# Substitutions in a nanobody designed against MmsB

The target was the 3-hydroxyisobutyrate dehydrogenase MmsB from Burkholderiales.

Target sequence: MTYSETGLTSRHVAALAPIEDYLQGHITGKAEFMYKAFAADARIVSFRDGKLHSLTVEEFTSARCPGHPAADEAQRKRLITQFDVVGNAGVAKVVLEYPGVTFTDYMTLLEIDGVWKIVNKTFSAAPR

Starting nanobody, numbered sequentially: QVQLVESGGGLVQAGDSLRVSCAGSGFKFIILGMGWFRQAPGKEREFVASISVNGYTNYADSVRGRFTISRDNAESMMYLQMNSLKPEDTAVYYCAASVRYGSFTANEDDYDYWGQGTQVTVSS

This is the structural model for those sequences.
Amino acid sequence: MTYSETGLTSRHVAALAPIEDYLQGHITGKAEFMYKAFAADARIVSFRDGKLHSLTVEEFTSARCPGHPAADEAQRKRLITQFDVVGNAGVAKVVLEYPGVTFTDYMTLLEIDGVWKIVNKTFSAAPR
Amino acid sequence: QVQLVESGGGLVQAGDSLRVSCAGSGFKFIILGMGWFRQAPGKEREFVASISVNGYTNYADSVRGRFTISRDNAESMMYLQMNSLKPEDTAVYYCAASVRYGSFTANEDDYDYWGQGTQVTVSS
């Protein structure tokens, strides 16, 4: 199937909505954006210190959403570096370049009842 | 080739409204943010407004409540509706686009592509 740039742009915009909500959750520190971004049963997964960590959205927001921006928000950069959509499924790579650390997020997306959601985030953190 | 082309500038009287537009073409990447900057004679270019792909907006304090930014992602268009114009709004207005996302969309360095500018002149 060949996508037109106009058709791909419209579908890509719809599928980007949960990614931008996710980014707004990090920018603002407000959990409501994360609940908009993630499917209810989504998991946030990493392997560190020899252990697999798998968080619910509630656990993730409790740890990462203090209700306000971080003190160094002005120095934080965030990029969507890869993005693809086929039918009702998609993937994104998001890079969070923070002072002292880079997070790399691999997201999977689904369109569920007409609404795009993040259904899994697998990520790595690297000191700088 | 990526291009941003502004249009709709002109000469108006204080208190008038004007709408400037930015047409984008040639993009191979998703445009995550777009913005308007302006430069008055003898001054540094300053931030006016920005809009994200999902419509989150930010405004400079000097234009908040008077200017409205909007975009049409399907047509690769961005607009700035300027109401209650003042002589202090006289400037060349530039559109800019970013394929990156960040909290500092008011920072010129976050924008990857720039238009040539359109002149807005507000007479008293």

All structures and effects of substitutions described here were inferred by computation rather than measured.

## Variant 1: Asn54→Thr/Gly102→Thr

Predicted binding was greatly improved by Asn54→Thr in CDR2 together with Gly102→Thr in CDR3. The starting nanobody could not be placed reliably, whereas this variant settled against a target helix. Thr54 lay against target Leu16, Ala17 and Glu20, hydrogen-bonding to Glu20 through its side chain and backbone, while Thr102 met target Leu23. Threonine's methyl and hydroxyl groups plausibly suited this partly nonpolar, partly acidic surface, although neither substitution was tested alone. The variant became the parent sequence.

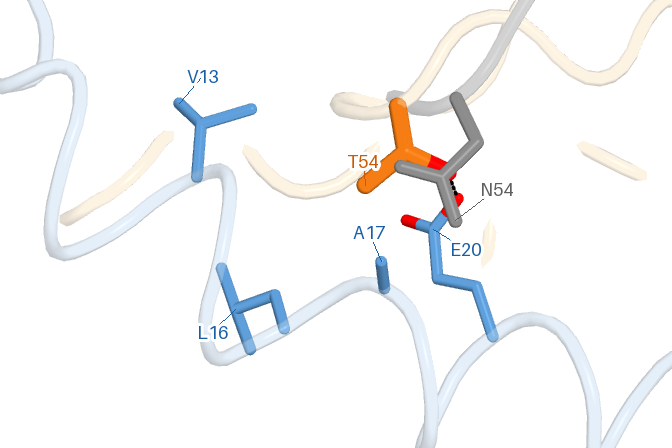
Asn54→Thr beside target Val13, Leu16, Ala17 and Glu20, with the old side chain gray, the new one orange and target residues blue. Throughout, dashed lines are the polar contacts of just the one model drawn; the text follows the consensus of the predictions, so the two can differ.

## Variant 2: Arg100→Tyr

With Arg100→Tyr in CDR3, computed binding went up sharply. Arginine had made a main-chain hydrogen bond with target Ile80; tyrosine instead rested on target Lys77 and Leu79, whose aliphatic portions probably suited its ring. The nanobody shifted, bringing its Phe29 onto target Leu79 and Thr81 and its Asn73 onto target Val13, while the CDR2 backbone lost its hydrogen bonds to target Glu20. This variant became the parent sequence.

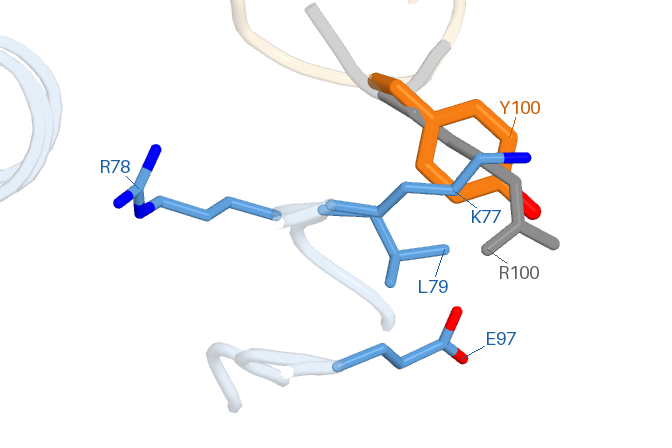
Arg100→Tyr with target Lys77, Arg78, Leu79 and Glu97, the old binder overlaid on the new pose.

## Variant 3: Tyr100→Thr

Tyr100→Thr reduced predicted binding. Threonine lost the contact with target Lys77 and only grazed Leu79, suggesting that it was too short to replace the ring. Tyr100 was retained.

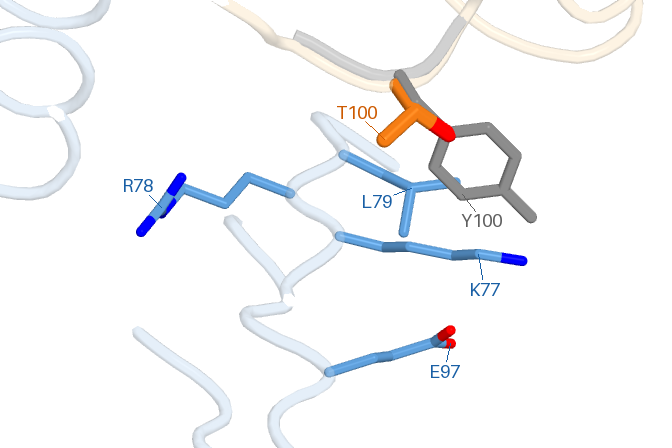
Tyr100→Thr beside target Lys77, Arg78, Leu79 and Glu97.

## Variant 4: Phe27→Leu/Tyr100→Trp

Phe27→Leu/Tyr100→Trp was predicted to be strongly deleterious. Position 27 in CDR1 remained peripheral. Tryptophan kept tyrosine's partners and added target Arg78 and Glu97, but nanobody Phe29 came away from target Leu79 and Thr81. The larger ring may have gained contact at its neighbor's expense, though the substitution at 27 could also have disturbed CDR1. Neither was kept.

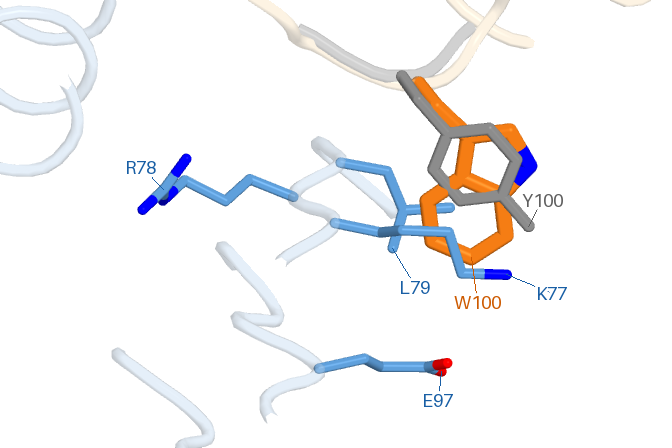
Tyr100→Trp beside target Lys77, Arg78, Leu79 and Glu97.

## Variant 5: Tyr56→Glu

Computed binding went down steeply with Tyr56→Glu in CDR2. Tyrosine had rested against target Glu20, and glutamate put another negative charge close to that carboxylate. Repulsion, together with the lost packing, was the likely cause. The parent sequence was retained.

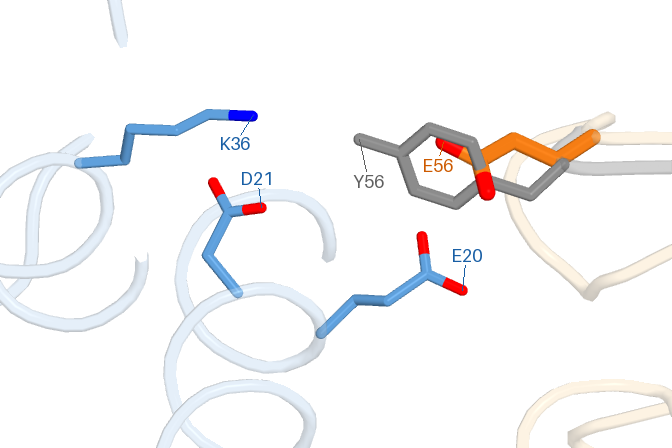
Tyr56→Glu with target Glu20, Asp21 and Lys36.

## Variant 6: Ile30→Thr/Tyr101→Asn

Ile30→Thr/Tyr101→Asn greatly reduced predicted binding and was discarded. In CDR1, Ile30 had occupied a hydrophobic patch formed by target Tyr3, Leu16, Ile80 and Phe83, whereas threonine merely brushed target Leu8.

In CDR3, Tyr101 had lain along target Glu20, Leu23, Gln24 and Ile27, hydrogen-bonding to Glu20 and Gln24 and pairing its backbone with that of target Arg78. Asparagine made only faint contact with target residues 77–79, and the nanobody shifted. Either smaller, polar replacement could have removed an anchor.

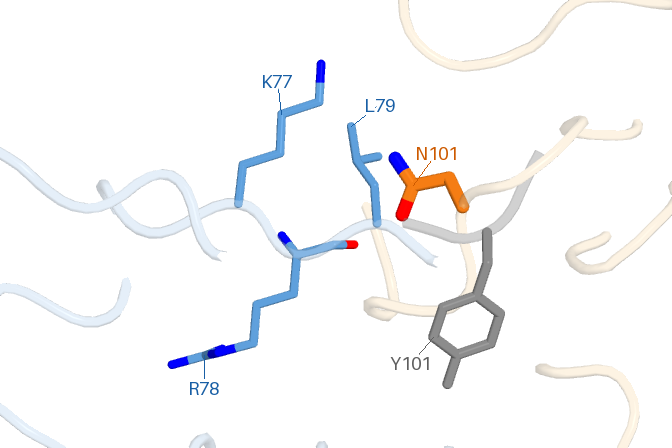
Tyr101→Asn with target Lys77, Arg78 and Leu79, the old binder overlaid on the new pose.

## Variant 7: Phe27→Asn/Leu32→Arg

The CDR1 substitutions Phe27→Asn/Leu32→Arg were predicted to be very harmful. Position 27 stayed marginal, but arginine gave up leucine's packing against target Leu79 and Ile80 and scarcely reached target Tyr3. The nanobody moved, and its Phe29 and Ile30 also lost contacts. A charge on this nonpolar surface was a plausible cause, though not tested separately. The parent sequence stood.

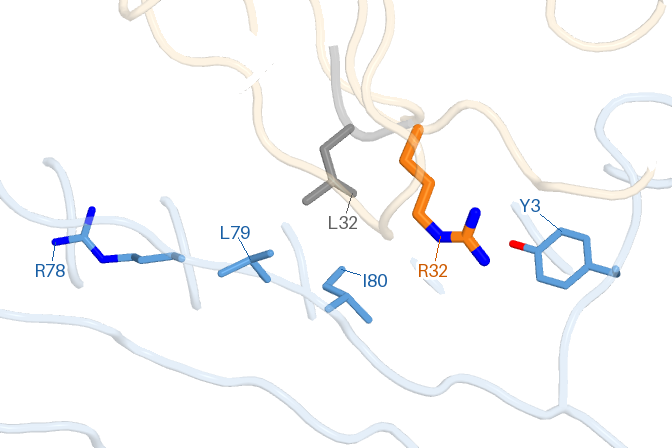
Leu32→Arg with target Tyr3, Arg78, Leu79 and Ile80.

## Variant 8: Ile30→Tyr/Leu32→Arg

Predicted binding was much reduced by Ile30→Tyr/Leu32→Arg, and the pair was dropped. The nanobody could no longer be positioned with confidence, so its new contacts were unknown. Added bulk and charge may have been incompatible with the hydrophobic surface around target Ile80, which both original residues had touched.

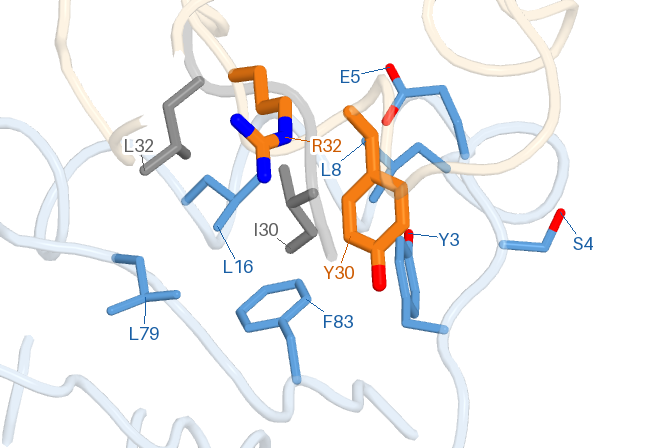
Ile30→Tyr/Leu32→Arg overlaid on the earlier design's pose, with target Tyr3, Ser4, Glu5, Leu8, Leu16, Leu79 and Phe83.

## Variant 9: Tyr101→Glu/Ser103→Glu

After Tyr101→Glu/Ser103→Glu in CDR3, computed binding went far down. No reliable placement emerged. Ser103 had only skimmed target Ile27, whereas Tyr101 had been central to the interface. Losing the ring while adding negative charge near target Glu20 offered a possible explanation. Neither substitution was carried forward.

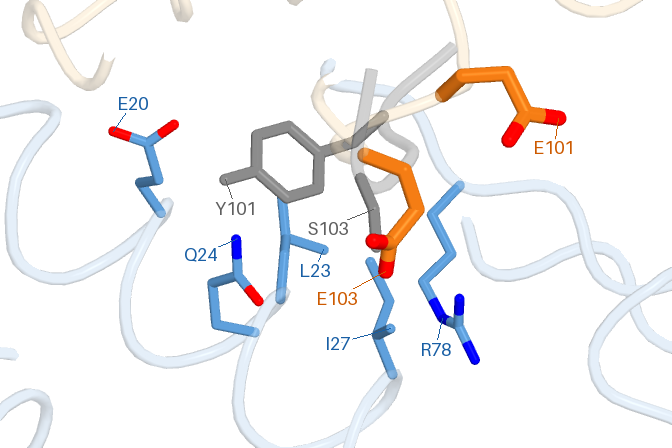
Tyr101→Glu/Ser103→Glu overlaid on the earlier design's pose, with target Glu20, Leu23, Gln24, Ile27 and Arg78.

## Variant 10: Phe27→Asn/Tyr101→Phe

Phe27→Asn/Tyr101→Phe was predicted to be highly deleterious and was not kept. Phenylalanine preserved the helix packing and the backbone bond to target Arg78 but, lacking a hydroxyl, lost the hydrogen bonds to target Glu20 and Gln24. This suggested that the hydroxyl mattered. However, although position 27 hardly met the target before or after, Phe27 might have supported the shape of CDR1.

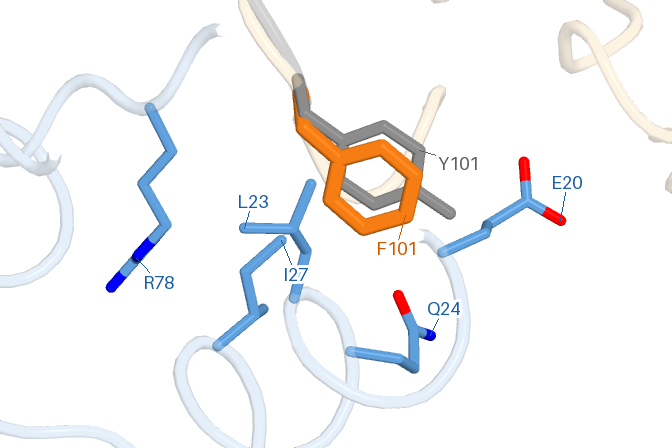
Tyr101→Phe beside target Glu20, Leu23, Gln24, Ile27 and Arg78.

## Variant 11: Tyr100→Trp/Tyr101→Val

A large reduction in predicted binding followed Tyr100→Trp/Tyr101→Val. In a shifted pose, position 100 left target Lys77 and Leu79 for Thr81 and a main-chain bond with Ile80. Val101 lost tyrosine's helix contacts and only grazed target Lys77 and Arg78. These residues thus no longer bridged helix and strand, a likely reason for the decline. Both tyrosines were retained.

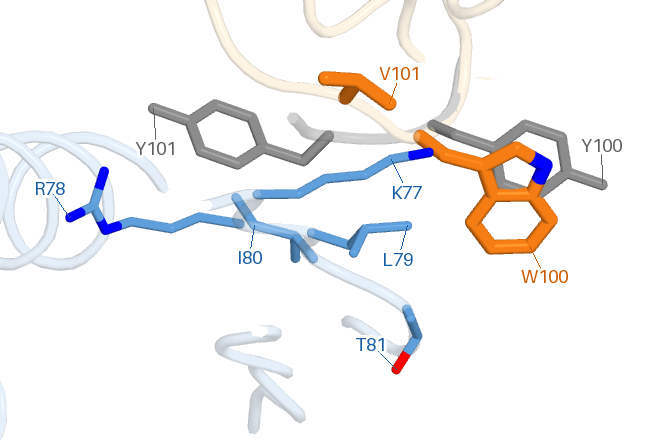
Tyr100→Trp/Tyr101→Val with target Lys77, Arg78, Leu79, Ile80 and Thr81, the old binder overlaid on the new pose.

## Variant 12: Thr54→Tyr

Thr54→Tyr was predicted to be severely harmful. Threonine had fitted against target Leu16 and Glu20, with a side-chain hydrogen bond to the latter. Tyrosine lay on target Ala17 and bonded to Glu20 only through its backbone. The site appeared to favor a hydroxyl held close to the main chain, and Thr54 stayed.

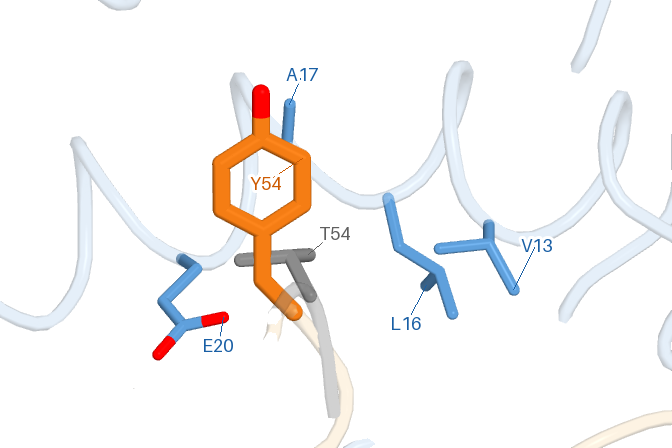
Thr54→Tyr beside target Val13, Leu16, Ala17 and Glu20.

## Variant 13: Phe27→Lys/Ile30→Trp

Computed binding went down markedly with Phe27→Lys/Ile30→Trp. Lys27 had no persistent target contact. Trp30 lay against target Leu8 instead of isoleucine's hydrophobic patch, and nanobody Phe29 lost target Thr81. The indole was perhaps too large for the patch, although its effect could not be separated from that of lysine. The parent sequence was kept.

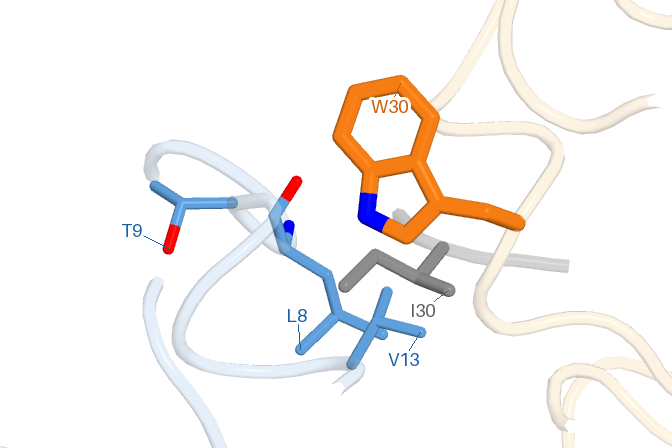
Ile30→Trp with target Leu8, Thr9 and Val13, the old binder overlaid on the new pose.

## Variant 14: Leu32→Val/Tyr101→Glu

Leu32→Val/Tyr101→Glu strongly reduced predicted binding and was set aside. The shorter valine lost target Leu79 and only just reached Ile80. Glu101 kept contacts with target Leu23, Gln24, Ile27 and Arg78, but placed a like charge beside Glu20, where tyrosine had formed a hydrogen bond. Poorer packing and repulsion may both have contributed.

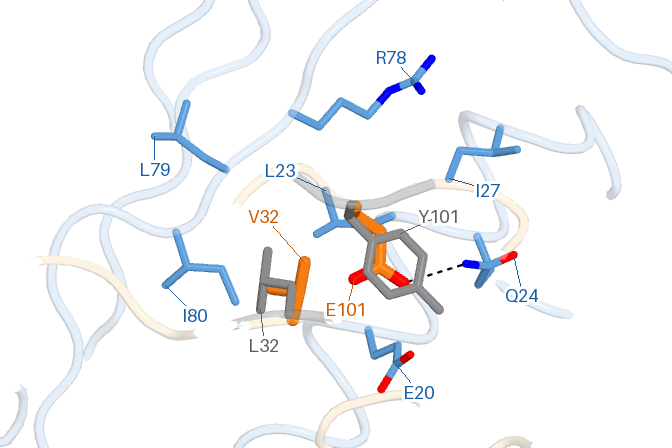
Leu32→Val/Tyr101→Glu with target Glu20, Leu23, Gln24, Ile27, Arg78, Leu79 and Ile80.

## Variant 15: Ile30→Asp/Tyr56→Phe

Ile30→Asp/Tyr56→Phe was predicted to be strongly deleterious. The nanobody's position became uncertain, leaving no new contacts to interpret. A carboxylate facing the patch that Ile30 had occupied seemed more disruptive than removing a hydroxyl from the ring beside target Glu20, but this was only a chemical inference. Neither substitution was adopted.

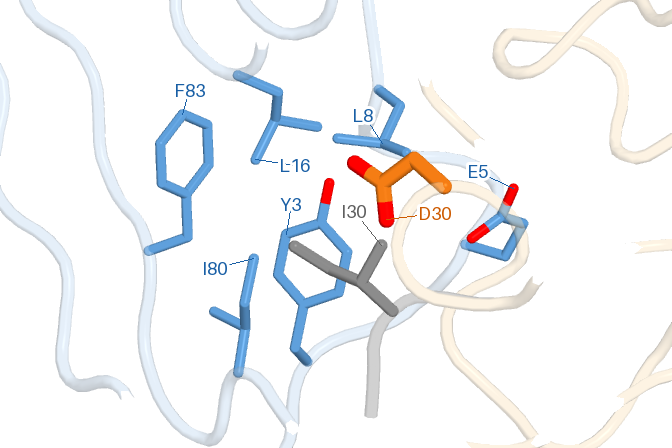
Ile30→Asp overlaid on the earlier design's pose, with target Tyr3, Glu5, Leu8, Leu16, Ile80 and Phe83.

## Variant 16: Phe29→Leu/Tyr56→Arg

Predicted binding was improved by Phe29→Leu/Tyr56→Arg. In CDR1, Leu29 kept phenylalanine's contact with target Thr81 but not with Leu79. Arg56 preserved the packing against target Glu20 and added a salt bridge to it. A benefit from complementary charge would agree with the predicted harm from glutamate in variant 5, though leucine may also have contributed. Both substitutions were carried forward.

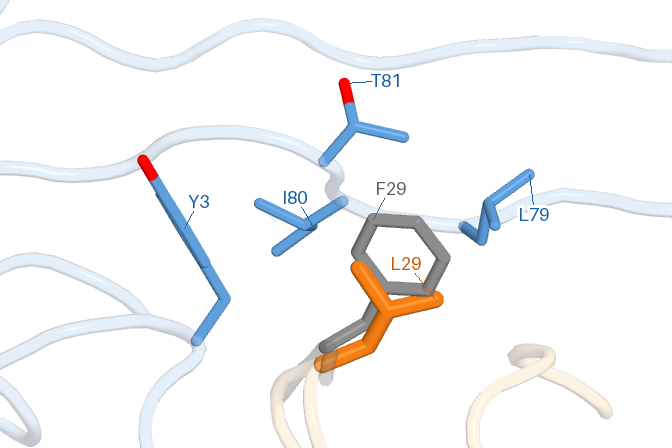
Phe29→Leu beside target Tyr3, Leu79, Ile80 and Thr81.

## The final design

Variant 16 was the best overall, differing from the start by Phe29→Leu/Asn54→Thr/Tyr56→Arg/Arg100→Tyr/Gly102→Thr. Its interface was modelled with confidence, and its predicted binding was greatly improved over that of the starting nanobody.

Final sequence: QVQLVESGGGLVQAGDSLRVSCAGSGFKLIILGMGWFRQAPGKEREFVASISVTGRTNYADSVRGRFTISRDNAESMMYLQMNSLKPEDTAVYYCAASVYYTSFTANEDDYDYWGQGTQVTVSS

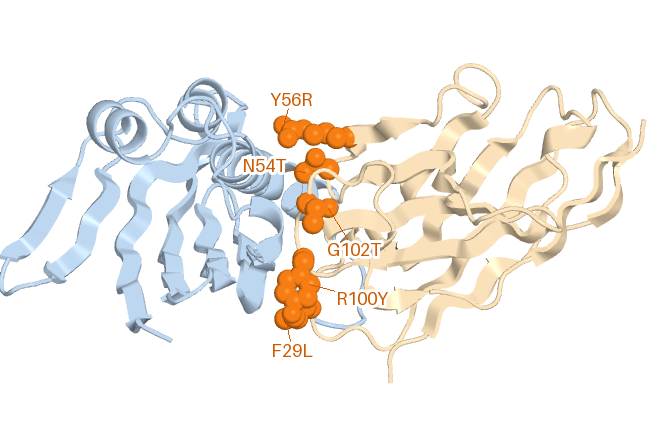
The final complex, with the target pale blue, the binder pale orange and side chains that differ from the start as orange spheres.

## What the predictions favored

The predictions favored surrounding target Glu20 with hydrogen-bond donors and positive charge: small hydroxyl residues at nanobody positions 52 and 54, arginine at 56 and tyrosine at 101. Tyr101 also linked the target helix, at Leu23, Gln24 and Ile27, to the strand backbone at Arg78.

On the adjoining nonpolar surface they favored medium-sized aliphatic side chains, with Ile30 against target Tyr3, Ile80 and Phe83, and Leu32 against Ile80. At position 100, over target Lys77 and Leu79, tyrosine was preferred to arginine or threonine. Nanobody Leu29 and Val53 covered target Thr81 and Leu16, respectively, while framework Asn73 and Ala74 formed backbone hydrogen bonds with target Leu8.

Single substitutions argued against an acid at 56, a bulky ring at 54 and a short side chain at 100. Paired substitutions argued, less directly, against polar, charged or oversized residues at 30, charged or shorter ones at 32, tryptophan at 100, and replacing Tyr101 or Phe27.